# Fitting a nanobody to a helical surface of a Shimia YdhG-like protein

The nanobody discussed here covered a mostly helical patch on the YdhG-like domain-containing protein from Shimia. Two helical stretches and nearby loops presented a mix of aliphatic and aromatic side chains, with charged residues among them. All structures and outcomes below came from computation, and none was measured in an experiment.

Target sequence: MPPKYPSDIETTIAGWPEAAKTCFHALRKVIFQTAASNSAVGTLEEVLKWGEPSFLTSQTRSGTTLRISWKPKTPDEIGVFVICRTDMLKQVRALYPEAFRYEGTRAAYLPLSHPIPEEAVAYLAMRAQTYHLETR

Starting nanobody: DVQLQESGGGLVQAGGSLRLSCAASGSILDLMVMGWWRQAPGKEREFVARIMKGGKILLADSVKGRFTISIDSAENTLALQMNRLKPEDTAVYYCFAVKNLFYWGQGTQVTVSS

The predicted pose of the binder on its target:
Amino acid sequence: MPPKYPSDIETTIAGWPEAAKTCFHALRKVIFQTAASNSAVGTLEEVLKWGEPSFLTSQTRSGTTLRISWKPKTPDEIGVFVICRTDMLKQVRALYPEAFRYEGTRAAYLPLSHPIPEEAVAYLAMRAQTYHLETR
Amino acid sequence: DVQLQESGGGLVQAGGSLRLSCAASGSILDLMVMGWWRQAPGKEREFVARIMKGGKILLADSVKGRFTISIDSAENTLALQMNRLKPEDTAVYYCFAVKNLFYWGQGTQVTVSS
Repeated sequence: MPPKYPSDIETTIAGWPEAAKTCFHALRKVIFQTAASNSAVGTLEEVLKWGEPSFLTSQTRSGTTLRISWKPKTPDEIGVFVICRTDMLKQVRALYPEAFRYEGTRAAYLPLSHPIPEEAVAYLAMRAQTYHLETR
Repeated sequence: DVQLQESGGGLVQAGGSLRLSCAASGSILDLMVMGWWRQAPGKEREFVARIMKGGKILLADSVKGRFTISIDSAENTLALQMNRLKPEDTAVYYCFAVKNLFYWGQGTQVTVSS
């Protein structure tokens, strides 16, 4: 079970459309479930970075940050962002070419109108959460 | 930890066939994904194929119709059947697997002449 929202996360997403909050909750559930299934990741830290909900492997430092954001400029989509690694999304795209709308090297967008692709989200989360543990 | 060992690479003439195998430590039925990437000299790594635990297969467009990926659970191996090989298929082929981490093999050389 994912933990309760921190108060600053709850306040931030309160201003989002209901569809975006629903997608955020679903994404959050998969991100925490993925971390829980791998003891090398530990407990995720959920905080705001630059005003955006972010998930960090602060306990173990096993991976890199995932960030989730909804923006009024793209009202029909929610974005999942990776930080500092262009190669990660290329490798996710190679396995799940149709799961996300990939933009540049940092952004994977999902439509608010559809259920999230849980398998692809779990893979993206695993890659981010274990980035520093990979054998290559 | 998962250990991966590729075999079956070699030299083959254009139009020929090769079958690559990847042996895994532990049961491959416990893995979420297995597959192949390749890297040609002077090029970035290129996705080739993968098979999911549920049996769903994805092949790169460049190999569709020519390559087949499969799992042999009795031998605990992943296979890549490569038919109608072209010189542009020349590369080091790397097995990969996903469980709690992303794991790579050491690679096997495939060289397609003419």

Residues are numbered sequentially along each chain, without an antibody numbering scheme. In the starting model, the nanobody's CDR1, CDR2 and several framework aromatics gathered around the target segment from Gln91 to Pro97. CDR3 lay along the target helix carrying Tyr123, Arg127, Thr130 and Leu133. Each round changed the best design so far, called the template, and was compared with it.

## Round 1: F102D

With F102D in CDR3, the variant outperformed the starting design in silico. The binder's Phe102 had rested against target Tyr123, Arg127 and Glu134. Asp102 stayed against Tyr123, hydrogen-bonded to it and formed a salt bridge with Arg127.

A carboxylate can pair with both a tyrosine hydroxyl and an arginine, and those gains apparently outweighed the like charge of nearby Glu134. F102D was carried forward.

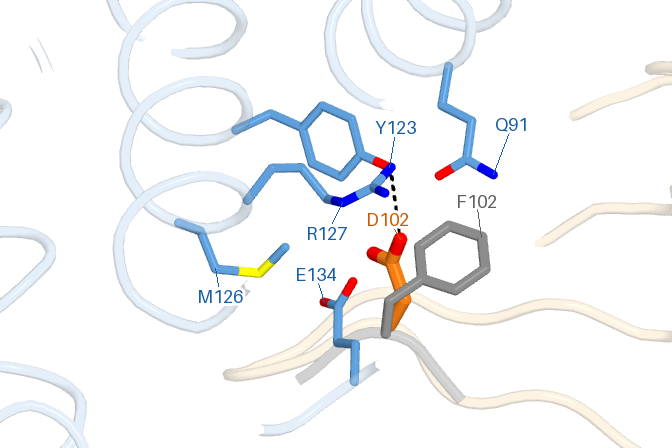
F102D is shown with the old side chain in gray, the new one in orange and target residues, including Tyr123, Arg127 and Glu134, in blue. Here and below, any dashes link polar atoms that lie close in one sampled model; the text goes by what most predictions agree on, which may be fewer bonds.

## Round 2: D102H

D102H, at the same CDR3 position, left the design about level with the template in silico. His102 gave up the salt bridge but hydrogen-bonded to target Tyr123 and Arg127, and it removed the negative charge beside Glu134. Elsewhere, binder Arg45 gained a salt bridge to target Asp87, while binder Arg50 lost its packing against target Leu95.

These gains and losses may have cancelled out. The template kept Asp102.

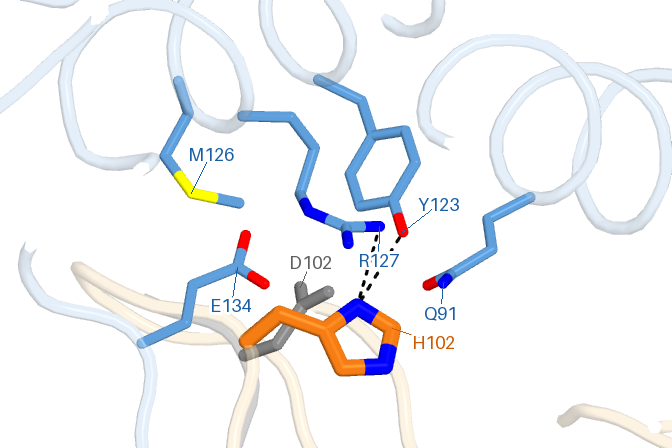
D102H is shown beside target Tyr123, Arg127 and Glu134.

## Round 3: M52T

The CDR2 change M52T outperformed the template computationally. The binder's Met52 had leaned on target Glu119, whereas Thr52 hydrogen-bonded to that glutamate and sat against target Tyr96.

Threonine carries both a hydroxyl and a methyl group, which plausibly suited a spot between an acid and an aromatic ring. M52T joined the template.

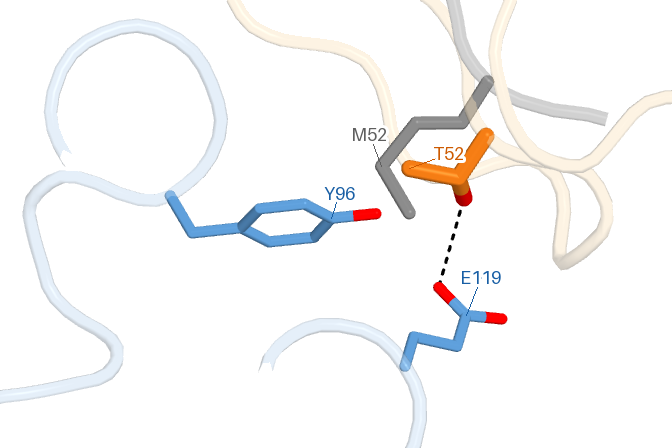
M52T is shown with target Tyr96 and Glu119.

## Round 4: R50Q, D102E and Y103I

Combining R50Q in CDR2 with D102E and Y103I in CDR3 gave a variant that underperformed by a wide margin in silico. It could not be placed reliably on the target, so its contacts were unknown.

In the template, binder Arg50 had touched target Leu95 and hydrogen-bonded to its backbone, while binder Asp102 had engaged target Tyr123 and Arg127. The binder's Tyr103 had made no lasting contact. A shorter glutamine might have missed the backbone, and a longer glutamate might have misplaced its charge, but no single change could be blamed. All three were dropped.

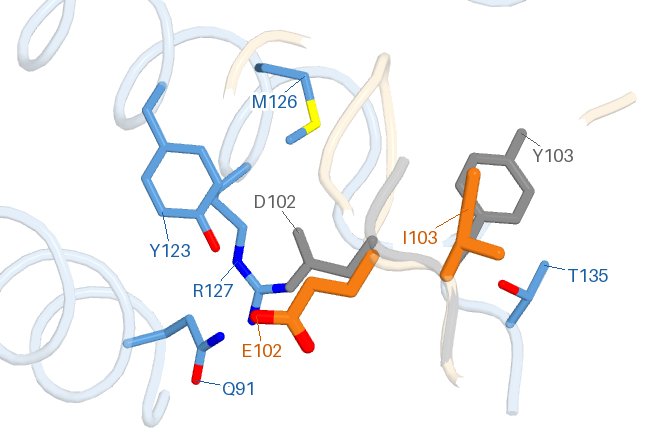
D102E and Y103I are laid onto the earlier design's pose, near target Tyr123, Arg127 and Thr135.

## Round 5: V98D

V98D in CDR3 severely underperformed the template in silico. The binder's Val98 had lain against target Tyr123, and with aspartate there, no dependable bound arrangement emerged.

The likely cost was stripping water from a charged group in a nonpolar spot. Aspartate had helped at position 102, beside the same tyrosine, but there it had an arginine to pair with. Val98 stayed.

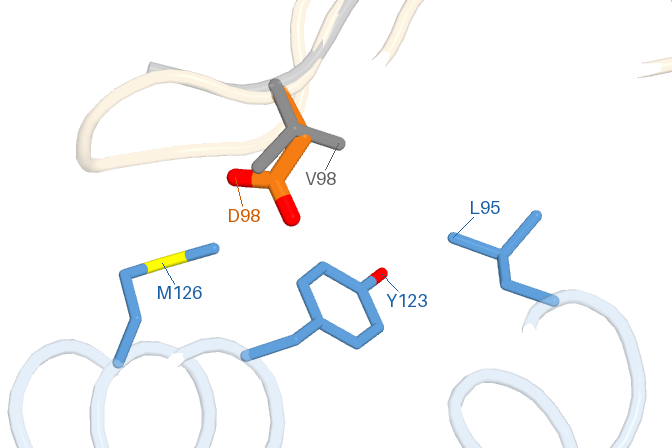
V98D is overlaid on the earlier design's pose, with target Leu95, Tyr123 and Met126.

## Round 6: L58M

In CDR2, L58M underperformed in the calculations. The binder's Leu58 had contacted target Pro97, and Met58 kept that contact while also reaching target Leu95.

The contacts alone did not explain the decline, although a more flexible methionine may have cost more to hold in place. The template retained Leu58.

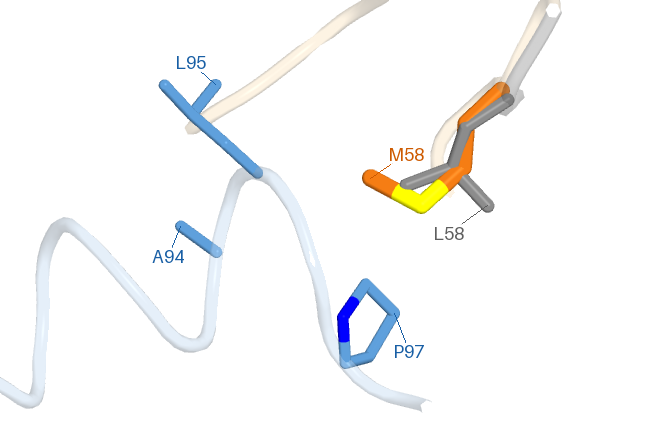
L58M is shown next to target Ala94, Leu95 and Pro97.

## Round 7: K99R

The CDR3 change K99R made no appreciable difference in silico. Lysine and arginine each only grazed target Met126, so the swap preserved the charge at a position with little part in the interface. It was not carried forward.

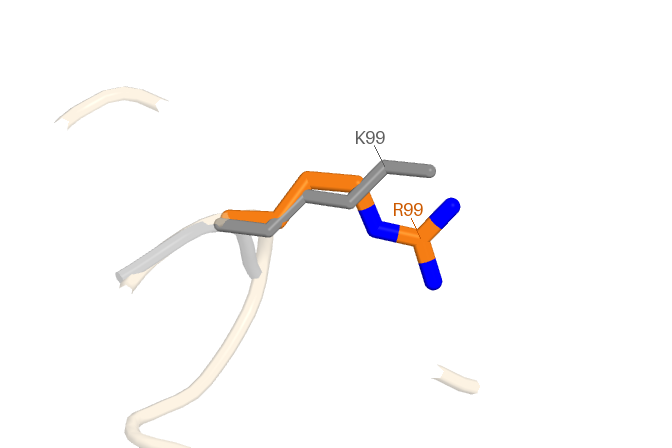
K99R is shown with no target residue close enough to be drawn.

## Round 8: L58F

The variant carrying L58F in CDR2 greatly underperformed the template in silico. Phe58 met target Pro97 as the leucine had, and binder Arg50 even gained a salt bridge to target Glu98.

Nothing in those contacts accounted for so large a loss. Together with L58M, the result suggested that this site preferred leucine's size and branched shape to hydrophobicity in general. Leu58 again remained.

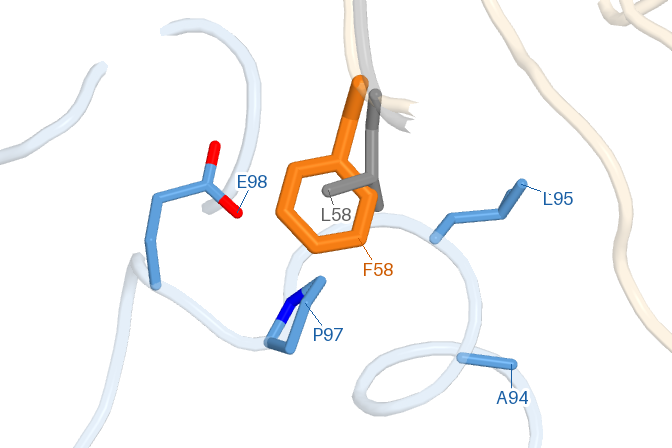
L58F is shown with target Ala94, Leu95, Pro97 and Glu98.

## Round 9: T52K

T52K in CDR2 roughly matched the template in silico. Lys52 remained against target Tyr96 and replaced threonine's hydrogen bond to target Glu119 with packing and a salt bridge. The binder's framework Phe47 also regained contact with target Ala94.

Either kind of polar partner for Glu119 seemed to serve, and the full charge brought no evident advantage. Thr52 was kept.

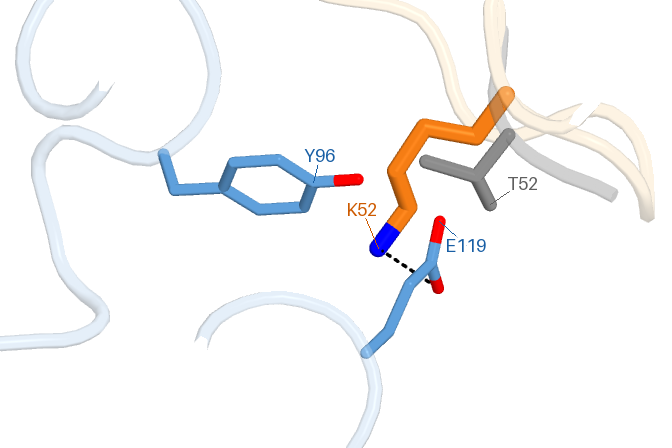
T52K is shown alongside target Tyr96 and Glu119.

## Round 10: M32F, V33I and N100G

Together, M32F and V33I in CDR1 and N100G in CDR3 outperformed the template in silico. The binder's Met32 had touched target Ala122 and Tyr123, and Phe32 extended that coverage to Glu119 and Met126. Ile33 settled against target Tyr96, which valine had only brushed.

Gly100 lost asparagine's packing and backbone hydrogen bond with target Asn38, leaving only glancing contacts. Elsewhere, binder Leu58 reached target Leu95, and binder Asp102 added packing against target Arg127. Fuller nonpolar packing by CDR1 was a plausible explanation, though this round could not divide the credit. All three changes entered the template.

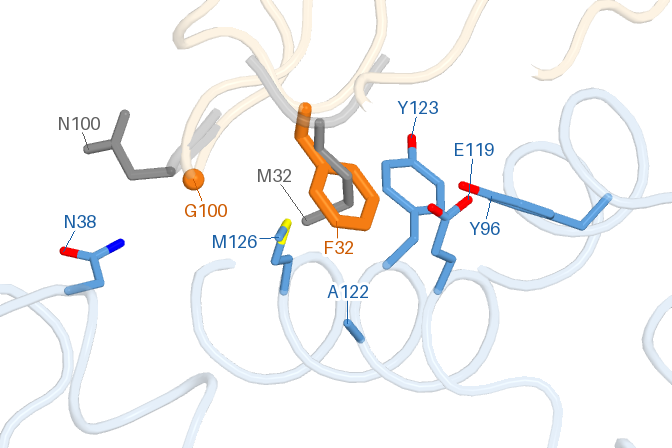
M32F and N100G are shown with target residues including Asn38, Glu119, Ala122, Tyr123 and Met126.

## Round 11: F32M, I33A and G54S

F32M and I33A in CDR1, made with G54S in CDR2, underperformed heavily in silico. Met32 kept target Ala122 and Tyr123 but lost Glu119 and Met126, and Ala33 no longer held target Tyr96. The binder's Asp102 also lost packing against target Tyr123 and Arg127.

In return, binder Ser54 and Thr52 gained hydrogen bonds to Glu119, Thr52 met Tyr96, and binder Val98 reached Met126. These additions apparently could not make up for the thinner CDR1 packing, although the changes were not separated here. None was retained.

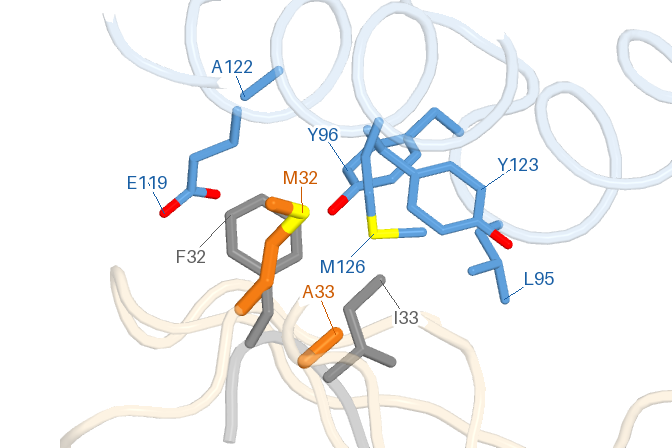
F32M and I33A are shown with target residues including Tyr96, Glu119, Ala122, Tyr123 and Met126.

## Round 12: F32L

On its own, F32L in CDR1 underperformed the template by a large computed margin. Where Phe32 had spanned target Glu119, Ala122, Tyr123 and Met126, Leu32 made no consistent contact. Binder Ile33 picked up target Tyr123, binder Val98 picked up target Met126, and the backbone of binder Gly100 hydrogen-bonded to target Asn38.

Leucine probably lacked the reach for this helix face, which the longer methionine had covered in part and the phenyl ring more fully. Phe32 stayed.

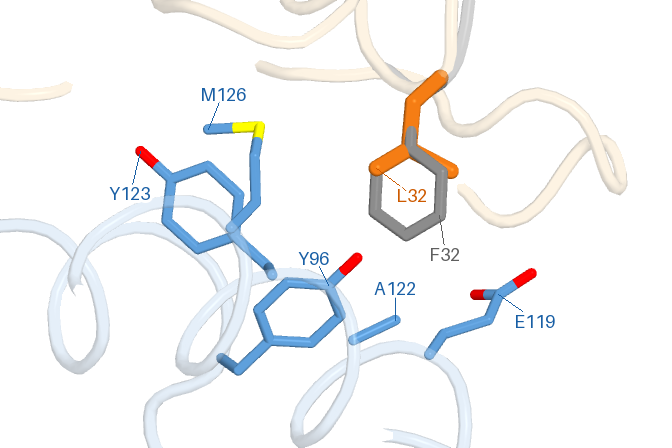
F32L is shown near target Tyr96, Glu119, Ala122, Tyr123 and Met126.

## Round 13: L31F

With L31F in CDR1, the design performed on a par with the template in silico. Neither side chain engaged the target persistently, which probably explained why extra bulk mattered so little right next to the sensitive position 32. The template kept Leu31.

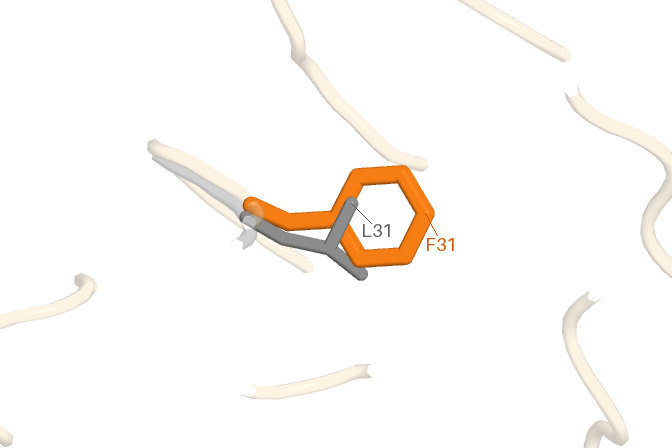
L31F is shown without target residues, as none is near enough to be drawn.

## Round 14: I33K, L58Y and F96M

A variant with I33K in CDR1, L58Y in CDR2 and F96M in the framework drastically underperformed in silico, and it yielded no trustworthy model of the complex. In the template, binder Ile33 had covered target Tyr96, binder Leu58 had covered target Leu95 and Pro97, and binder Phe96 had also pressed on Leu95.

Adding a charge, enlarging one side chain and removing a ring could each have disturbed this nonpolar cluster. The earlier L58F result made Tyr58 a suspect without settling the matter. The set was discarded.

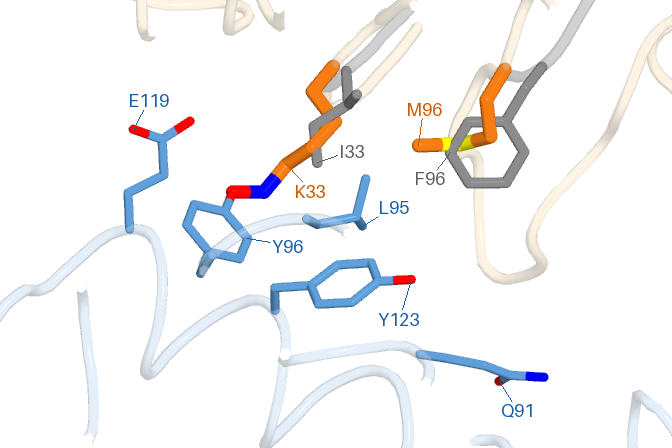
I33K and F96M are laid onto the earlier design's pose, with target residues including Leu95, Tyr96 and Tyr123.

## Round 15: G54S

G54S alone, in CDR2, came out about even with the template in silico. Gly54 had scarcely reached target Glu119, while Ser54 hydrogen-bonded to it through both backbone and side chain. Binder Thr52 gained a hydrogen bond to it as well.

These bonds may simply have replaced similar ones to water. The result also pointed to the CDR1 changes as the likelier cause of the loss in round 11. Gly54 was kept.

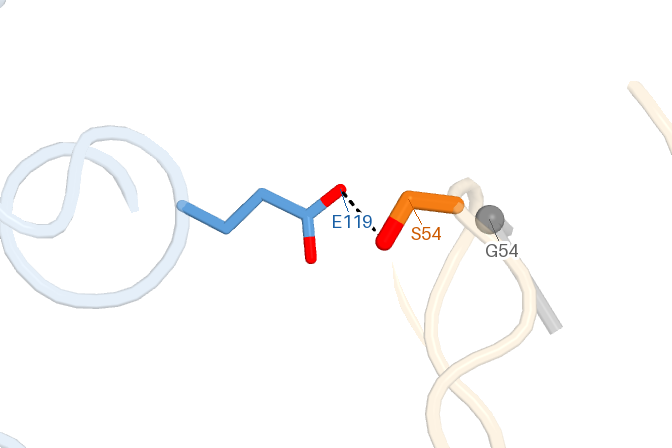
G54S is shown with target Glu119.

## The final design

The best design was the template from round 10, carrying M32F, V33I, M52T, N100G and F102D. It far outperformed the starting nanobody in silico, and its interface was predicted with confidence.

Final nanobody: DVQLQESGGGLVQAGGSLRLSCAASGSILDLFIMGWWRQAPGKEREFVARITKGGKILLADSVKGRFTISIDSAENTLALQMNRLKPEDTAVYYCFAVKGLDYWGQGTQVTVSS

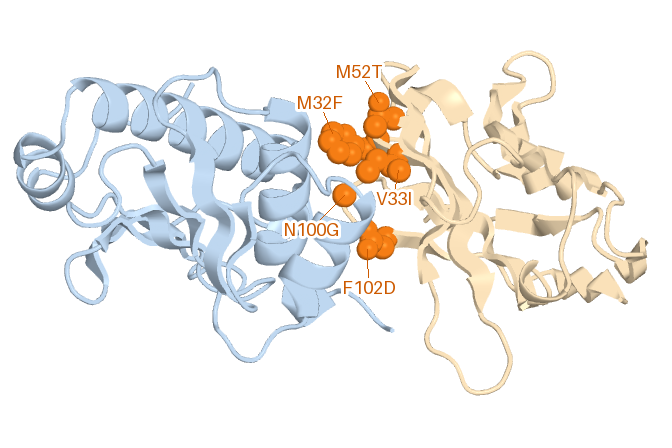
The whole final complex is shown with the target in pale blue, the binder in pale orange and the side chains that differ from the start as orange spheres.

## What this target wants from a binder

The predictions favored a closely fitted nonpolar center. That meant phenylalanine at binder position 32 across the target helix from Glu119 to Met126, Val98 against target Tyr123, and Leu58 against target Leu95 and Pro97. Ile33 covered target Tyr96, though neither it nor Gly100 was tested alone. Binder Trp37, Phe47, Arg50 and Phe96 surrounded target Gln91, Ala94 and Leu95, while binder Leu101 rested on target Thr130 and Leu133.

Around that center, the predictions favored polar side chains with suitable partners. Aspartate or histidine served at binder position 102, facing target Tyr123 and Arg127. Threonine or lysine served at position 52 near target Glu119, although Thr52 was no longer a steady contact in the final model.

The changes to avoid, by these predictions, were an acid at position 98, leucine at 32, and methionine or especially phenylalanine at 58. Extra hydrogen bonds from position 54 and conservative swaps at 31 and 99 brought no clear gain in predicted binding.